# Mutating an antibody Fv against C. elegans vitellogenin-1

The surface this antibody covered on vitellogenin-1 (vit-1), a yolk protein precursor from Caenorhabditis elegans, was a patch of strands bearing hydrophobic and charged side chains, bordered by loops rich in acidic residues.

Target sequence: SVCKVQKNQIRTFDDVLYNTPLTTCYSLIAKDCSEEPTFAVLSKKTEKNSEEMIIKVIRGEQEIVAQLQNEEIRVKVDGKKILSEDYSAHQIERLGESDIVIELPEGEVRFDGYTIKTQLPSYSRKNQLCGLCGNNDDESTNEFYTSDNTETKDIEEFHRSYLLKNEECE

Starting Fv: VH: EVQLVQSGAEVKKPGSSVKVSCKASGGTFSTYVISWVRQAPGQGLEWMGVIIPIFGKANYAQKFQGRVTITADESTSTAYMELSSLRSEDTAVYYCARGPNYRTTFDYWGQGTLVTVSS VL: NFMLTQPHSVSESPGKTVTISCTRSSGSIASNFVQWYQQRPGSAPTTVIYEDYQRPSGVPDRFSGSIDSSSNSASLTISGLKTEDEADYYCQSYDSSNHYWVFGGGTKLTVL

In silico complex, binder last:
């Protein structure tokens, strides 16, 4: 299953397409919501009117942050900038000058500054995923579940429940 | 920018519990690494446990396993540490501290909360 | 689990240099980054060295960190001692095998 985030649109793991403008605050894209969480994928815009994003991946006890800077992907692992020759030591693969893959425990995230593709096995974490990419339950209804697992038909309420607001972002 | 503000000092009886809060401002609280560290009078720093709020599960130092509960409330950007079955040797200043990631320094510390356990 | 052992106290005169050691009991000191904290009476700790050698902004360059694999230890060196350096100093490292932070016992620095 693949979730794609691009151009203020999300296509969920269950193939539901909707518009949700990301902000300069991080939003939860996809997370392992089981009793033993193993990963979280978050994203925010670099600027309010930009299609360019910053991705943050929490992978176990590691934090990986990537963004496009000067047309080149820049990666920080646990706050430390790493060079492309060291990517493989951190389970990151460079596919092109501005295109990377970050391994997850049972999947991967591909990122190029403008598109986030989160790929998980179809059997993986059924009904235990949460975030803007949905729960991967193989249902393409127009119903959304907020972060407290409450069903809503309101896209803004759904998005707001996964938005990580603070005073430094909007 | 990042600021950690803890709840005020408390005086407790032996056998009771205390819950100390740590409210964060600045940054993205949900992805912080929040630790609790205590310091008894005249003693060194002792790590108690850690939580990453977005995962919601804490890890504890073995010494405190079973007596400490660390939680986080993402909606209020507040972490909590509750210590039960208090004894006089639990008298200490309790700090919350944040690192930007799991393996580095505690770059921001709360002001500390004095908990006094006396009969 | 490993322990970090520091001398209980050190003293030295203003203008001189002092070195505070931090010895790791098992496994290599080089396996995990070492941080150093300064704590003045009544205050929360503050970082003076992180990632073995790095100084946060605002920390004078007379503070330096080093790693010695042969003695399995880290050291904080303070040159040009000033009376304001009188404080408790703690080393700290992360035990990735057991998922917890280890603090040294602390060293009281007296500047006489």
């Amino acid at each position: 299953s693949v979730c794609k985030v691009q151009k203020n649109q999300i296509r969920t793991f269950d193939d539901v397409l909707y518009n949700t403008p990301l902000t300069t605050c991080y939003s939860l894209i996809a997370k392992d919501c089981s009793e033993e969480p193993t990963f979280a994928v978050l994203s925010k815009k670099t600027e309010k009117n930009s299609e360019e994003m910053i991705i943050k991946v929490i992978r176990g006890e590691q934090e990986i942050v990537a963004q496009l800077q000067n047309e080149e992907i820049r990666v920080k692992v646990d706050g430390k900038k790493i060079l492309s020759e060291d990517y493989s030591a951190h389970q990151i693969e460079r596919l092109g000058e501005s295109d990377i893959v970050i391994e997850l425990p049972e999947g991967e995230v591909r990122f190029d500054g403008y598109t986030i593709k989160t790929q998980l096995p179809s059997y993986s974490r059924k009904n235990q995923l949460c975030g803007l990419c949905g729960n991967n339950d193989d249902e393409s209804t127009n119903e959304f579940y907020t972060s407290d697992n409450t069903e809503t038909k309101d896209i803004e309420e759904f998005h707001r429940s996964y938005l990580l607001k603070n005073e430094e972002c909007e | 920018e990042v600021q950690l503000v803890q709840s005020g000092a408390e005086v407790k009886k032996p056998g009771s519990s205390v819950k100390v809060s740590c409210k964060a401002s600045g940054g993205t609280f949900s992805t912080y690494v929040i630790s609790w560290v205590r310091q008894a009078p005249g003693q060194g720093l002792e790590w108690m446990g850690v939580i990453i709020p977005i995962f919601g599960k804490a890890n504890y130092a073995q010494k405190f396993q079973g007596r400490v509960t660390i939680t986080a409330d993402e909606s209020t950007s507040t972490a909590y540490m509750e210590l039960s079955s208090l004894r006089s040797e639990d008298t200490a200043v309790y700090y919350c501290a944040r690192g930007p990631n799991y393996r580095t320094t505690f770059d921001y510390w709360g002001q500390g909360t004095l908990v006094t356990v006396s009969s | 689990n490993f322990m970090l052992t520091q001398p209980h106290s050190v003293s030295e005169s203003p203008g001189k240099t002092v070195t505070i050691s931090c010895t790791r009991s098992s496994g290599s000191i080089a396996s995990n980054f070492v941080q150093w904290y300064q704590q003045r009476p009544g205050s929360a700790p503050t970082t003076v060295i992180y990632e073995d050698y790095q100084r946060p902004s605002g920390v004078p360059d007379r503070f330096s960190g080093s790693i010695d694999s042969s003695s399995n230890s880290a050291s904080l060196t303070i040159s040009g001692l000033k009376t304001e350096d009188e404080a408790d100093y703690y080393c700290q490292s992360y035990d990735s095998s057991n998922h917890y932070w280890v603090f040294g016992g602390g060293t009281k620095l007296t500047v006489l």

All structures and binding effects here were computed and would need confirming at the bench. Binder residues carry HC or LC for the heavy or light chain, while unprefixed residues belong to the target. Numbering is sequential along each chain. Each mutant was built on and compared with the best design at that point, called the parent.

## HC Ile52Arg, Gly99Ser and Thr105Ala with LC Asn32Asp and Phe33Tyr

According to the model, these mutations together greatly enhanced binding, and the mutant became the parent. In CDR-H2, HC Ile52 had only grazed Gly60, whereas the longer arginine lay against Ile58. LC Phe33 had scarcely reached Lys80, but tyrosine, with its added hydroxyl, hydrogen-bonded to it. LC Tyr94 also settled against Glu61. The other mutated positions had no lasting target contact before or after, and no single mutation could be credited.

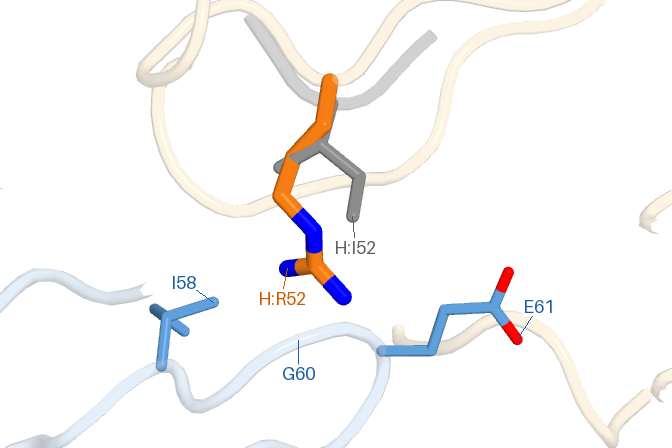
HC Ile52Arg, with the old side chain in gray, the new one in orange, and target Ile58, Gly60 and Glu61 in blue. Throughout, dashed lines are the polar contacts of just the one model drawn; the discussion ignores those that don't recur across predictions.

## LC His99Arg

LC His99Arg was probably a regression in predicted binding, so the parent stayed. The CDR-L3 histidine had hydrogen-bonded to Glu61, and arginine rested against that glutamate in a salt bridge. HC Arg103 also paired with Asp78, but HC Thr31 lost contact with Ile58. Exposed charge pairs may have repaid too little of the cost of shedding water.

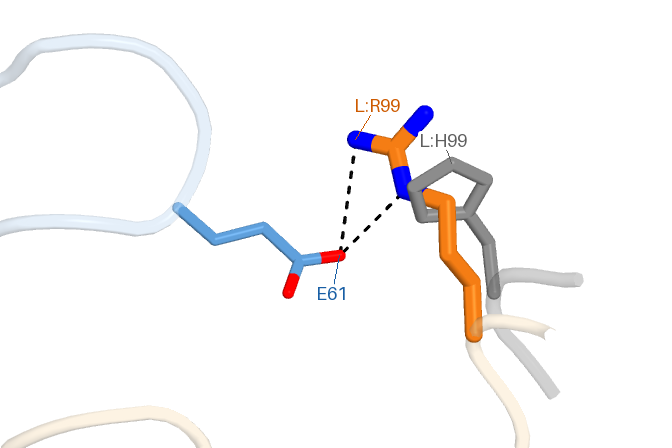
LC His99Arg beside target Glu61.

## HC Tyr102His

The computed effect of HC Tyr102His was neutral, and it was not kept. Either ring sat against Glu61, suggesting that this CDR-H3 contact did not depend on tyrosine. A new hydrogen bond from HC Arg52 to the Glu61 backbone and a salt bridge from HC Arg103 to Asp78 brought no net benefit.

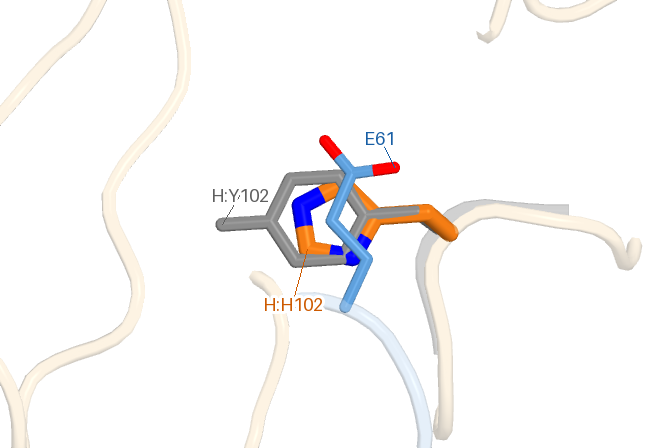
HC Tyr102His beside target Glu61.

## LC Gln54Glu

Going by the model, LC Gln54Glu likely left binding unchanged, and the parent stood. Neither side chain engaged the target steadily from CDR-L2. LC Tyr33 lost its hydrogen bond to Lys80, and LC Tyr94 its packing against Glu61, at no evident cost.

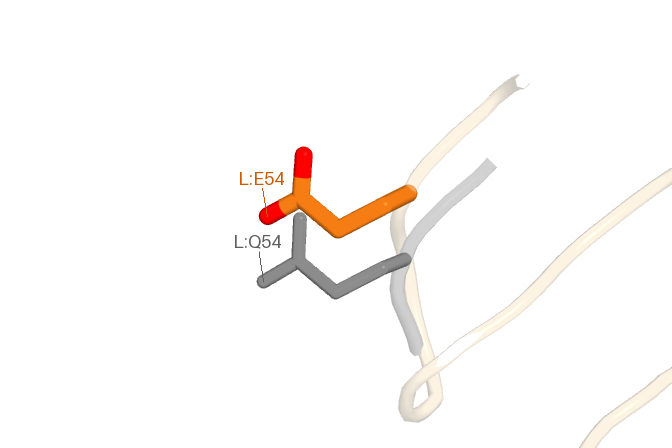
LC Gln54Glu, with no target residue near enough to draw.

## HC Thr28Ile and Thr31Ile

This CDR-H1 pair was a predicted improvement and was carried forward. HC Thr28 had touched Leu164, and isoleucine extended that contact to Tyr26 and Asn166. HC Ile31 stayed against Lys56 and Ile58, giving up threonine's hydrogen bond to Lys56 and its contact with Leu42.

Elsewhere, HC Phe55 reached Ala40 and HC Ser75 made a backbone hydrogen bond to Lys165, while hydrogen bonds from HC Gly26, HC Gly27 and LC Tyr33 disappeared. Broader nonpolar contact plausibly outweighed those polar losses, though neither isoleucine was tested alone.

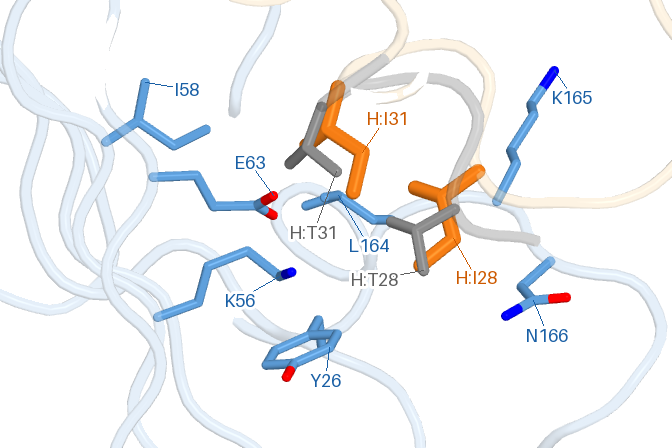
HC Thr28Ile and Thr31Ile among target Tyr26, Lys56, Ile58, Leu164 and Asn166.

## HC Ile28Thr, Ile31Thr and Pro100Arg

The modelled effect of this combination was a large reduction in binding, so it was dropped. HC Pro100 had only skimmed Glu63, while arginine formed a salt bridge with it and leaned on Asp78. HC Thr31 recovered its hydrogen bond to Lys56 but left Ile58, and HC Thr28 left Asn166. Undoing the isoleucines likely explained part of the drop, and removing proline may also have loosened CDR-H3.

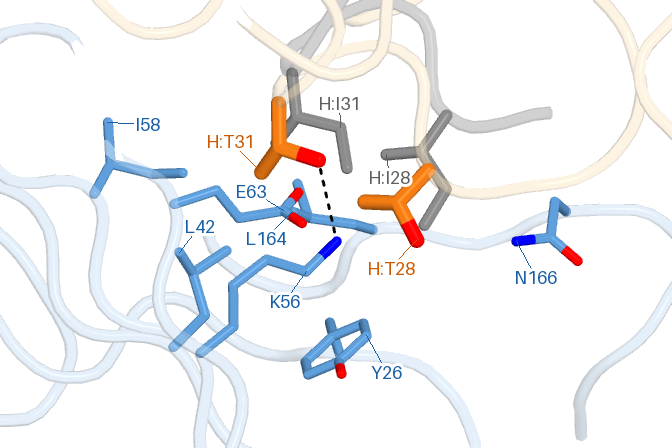
HC Ile28Thr and Ile31Thr with target Tyr26, Leu42, Lys56, Ile58 and Leu164.

## HC Ile28Tyr and Ala105Pro with LC Asn98Leu

From what the model said, this set likely diminished binding, and the parent was retained. HC Tyr28 kept isoleucine's partners and added a hydrogen bond to the Tyr26 backbone, while HC Ile31 gained packing. The other mutated sites made no stable target contact in either form. However, HC Ser30 came off Leu164, HC Ile54 came off Leu42, and HC Lys57 lost its salt bridge to Glu36. This mutant alone could not show which mutation was responsible.

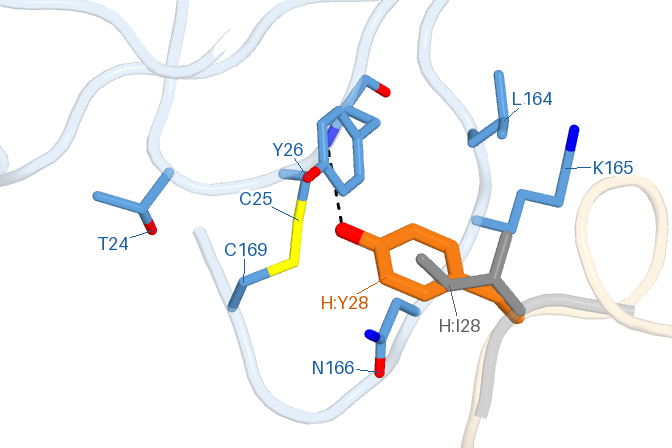
HC Ile28Tyr near target Tyr26, Leu164 and Asn166.

## HC Gly27Lys, Ile28Thr and Ile31Thr

These mutations were a step back in predicted binding and were discarded. Where glycine had brushed the target, HC Lys27 lay against Leu164 and made a backbone-to-backbone hydrogen bond with Lys165. HC Glu74 also paired with Lys31. But HC Thr28 no longer reached Tyr26, and HC Thr31 traded Lys56 for Leu42. Losing the isoleucines may have been enough to explain the result, leaving the lysine's own effect unknown.

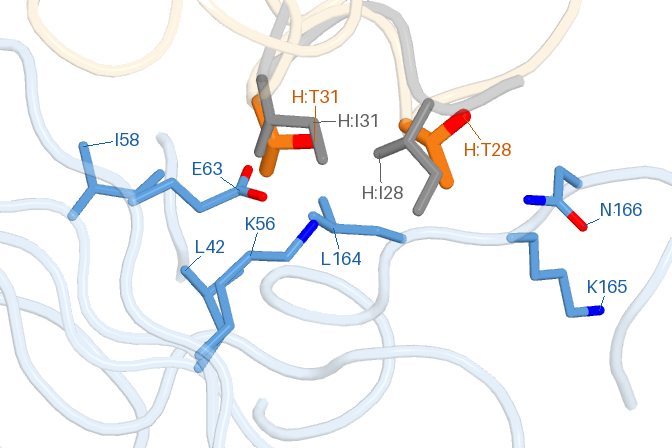
HC Ile28Thr and Ile31Thr with target Leu42, Lys56, Ile58, Leu164 and Asn166.

## HC Gly27Asp

Judged against the parent, HC Gly27Asp reduced computed binding, so glycine stayed. Aspartate turned a glancing contact with Asn166 into a hydrogen bond, and HC Arg52 paired with Glu63. Meanwhile, HC Ile28 lost Tyr26, HC Ser30 lost Leu164, and HC Ser75 lost its bond to Lys165. Glycine's backbone freedom may have helped seat CDR-H1.

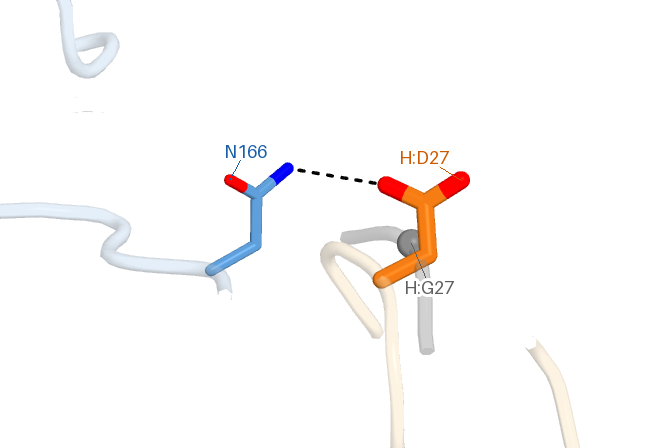
HC Gly27Asp beside target Asn166.

## HC Ile28Tyr with LC Tyr53Asn and Trp101Tyr

The model indicated that this trio likely enhanced binding, and the mutant became the parent. HC Tyr28 again preserved the packing against Tyr26, Leu164 and Asn166 while hydrogen-bonding to the Tyr26 backbone, which isoleucine's side chain could not do. HC Ile31 gained Leu42, HC Ile54 gained packing against Lys31, and HC Arg52 bridged to Glu63, although HC Ser30 left Leu164.

Neither LC position held a target contact before or after. HC Tyr28 offered the most visible explanation, but indirect help from the light chain remained possible.

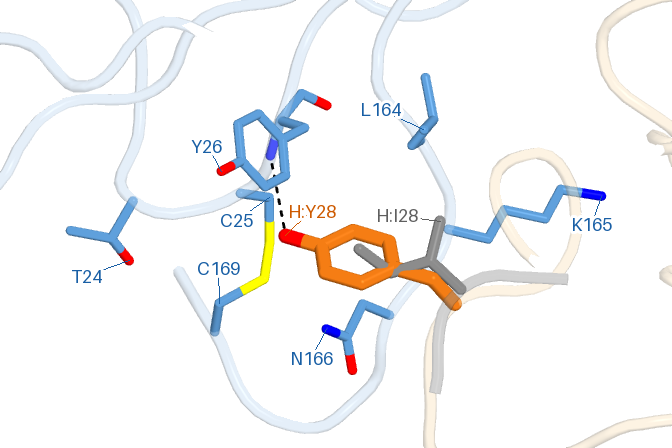
HC Ile28Tyr with target Tyr26, Leu164, Lys165 and Asn166.

## HC Ile31Leu with LC Asn98Leu

This pair brought no real change in predicted binding and was not adopted. HC Leu31 retained Leu42, Lys56 and Leu164 but lost Ile58, which HC Ile54 picked up while slipping off Lys31. LC Leu98, like the asparagine, found no regular partner. The hydrophobic contacts seemed mostly to have been redistributed.

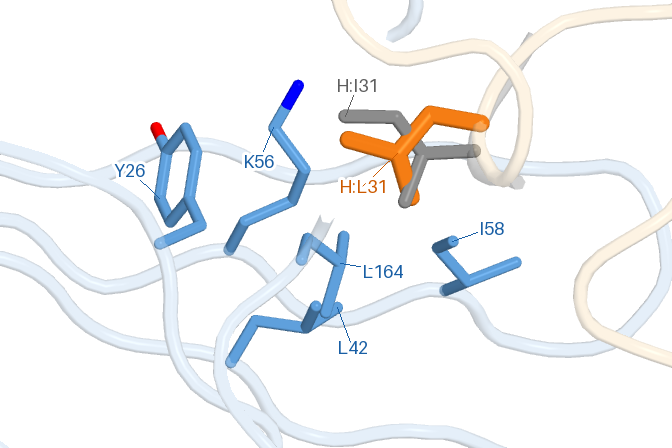
HC Ile31Leu among target Tyr26, Leu42, Lys56, Ile58 and Leu164.

## HC Pro100Glu and Tyr108Ser with LC Ser96Arg

The effect of these mutations was a reduction in modelled binding, and none was kept. Replacing HC Pro100 with glutamate put a negative charge near Glu63, and HC Asn101 lost its hydrogen bond to the Asp78 backbone. LC Arg96 only grazed Glu61, as serine had, and HC position 108 remained unengaged. Repulsion was plausible, but the mutant with HC Arg100 had also suffered, so losing proline's rigidity could have mattered in both.

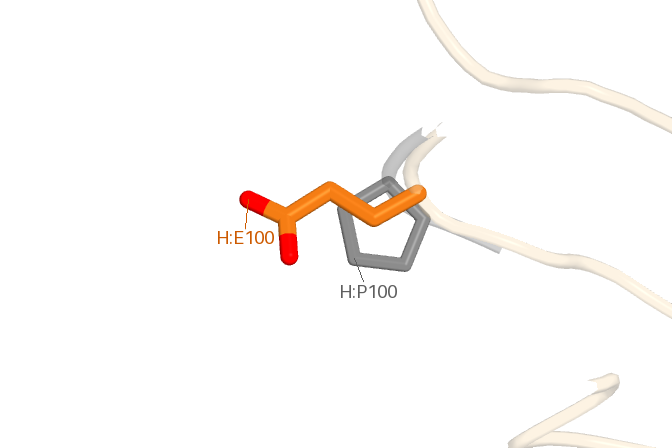
HC Pro100Glu, with no target residue within drawing range.

## LC Asn98Leu

By the model's account, LC Asn98Leu alone likely weakened binding, so asparagine stayed. Neither residue contacted the target consistently, yet LC Glu51 lost its salt bridge to Lys80 and LC Tyr94 its packing against Glu61. Direct contacts did not explain this, and a shift in CDR-L3 was one possibility. The leucine may likewise have burdened the earlier mutant containing HC Ala105Pro, although it was tolerated alongside HC Ile31Leu.

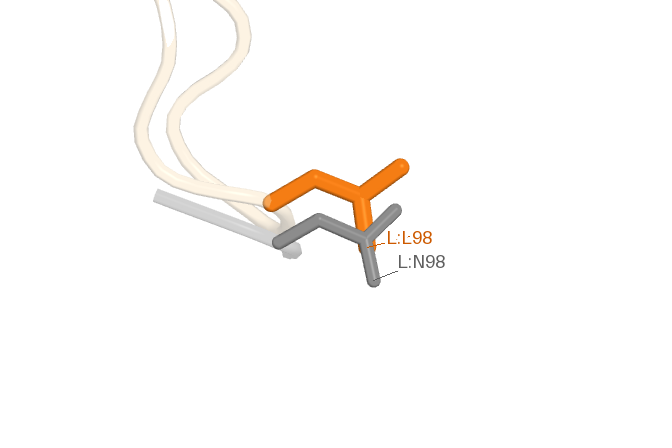
LC Asn98Leu, with no target residue close enough to show.

## LC Tyr94His

LC Tyr94His was a predicted regression and was not retained. Tyrosine had both lain against Glu61 and hydrogen-bonded to it, whereas histidine hardly reached it. The salt bridge from LC Glu51 to Lys80 also vanished. The site apparently suited tyrosine's length and terminal hydroxyl.

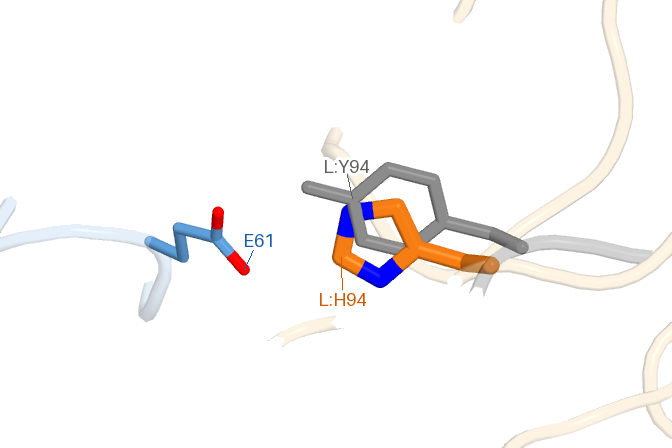
LC Tyr94His beside target Glu61.

## The resulting design and the target's preferences

The best design combined HC Thr28Tyr, Thr31Ile, Ile52Arg, Gly99Ser and Thr105Ala with LC Asn32Asp, Phe33Tyr, Tyr53Asn and Trp101Tyr. It was predicted to bind far better than the start, with a confidently modelled interface.

Its sequence: VH: EVQLVQSGAEVKKPGSSVKVSCKASGGYFSIYVISWVRQAPGQGLEWMGVIRPIFGKANYAQKFQGRVTITADESTSTAYMELSSLRSEDTAVYYCARSPNYRTAFDYWGQGTLVTVSS VL: NFMLTQPHSVSESPGKTVTISCTRSSGSIASDYVQWYQQRPGSAPTTVIYEDNQRPSGVPDRFSGSIDSSSNSASLTISGLKTEDEADYYCQSYDSSNHYYVFGGGTKLTVL

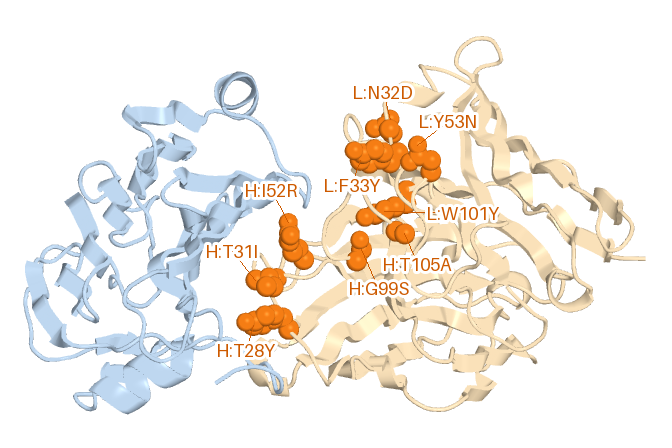
The whole complex, with the target in pale blue, the binder in pale orange, and side chains differing from the start as orange spheres.

The predictions favored hydrophobic coverage of the strands around Phe39, Ala40, Leu42 and Ile58, supplied by aliphatic HC Ile31 and Ile54 and aromatic HC Phe55. At HC position 28, they favored a larger side chain spanning Tyr26, Leu164 and Asn166, with tyrosine adding a bond to the target backbone. Every gain came from combined mutations, so these individual roles remained inferences.

Around that core, the favored design paired HC Arg52 with Glu63, HC Lys57 with Glu36, and LC Glu51 with Lys80. It offered hydrogen bonds to Glu61 from LC Tyr94 and His99, and to the Asp78 backbone from HC Asn101.

The predictions argued against HC Gly27Asp, LC Asn98Leu, LC Tyr94His and probably LC His99Arg, and more tentatively against replacing HC Pro100. An added salt bridge or hydrogen bond often failed to help when existing packing was lost along the way.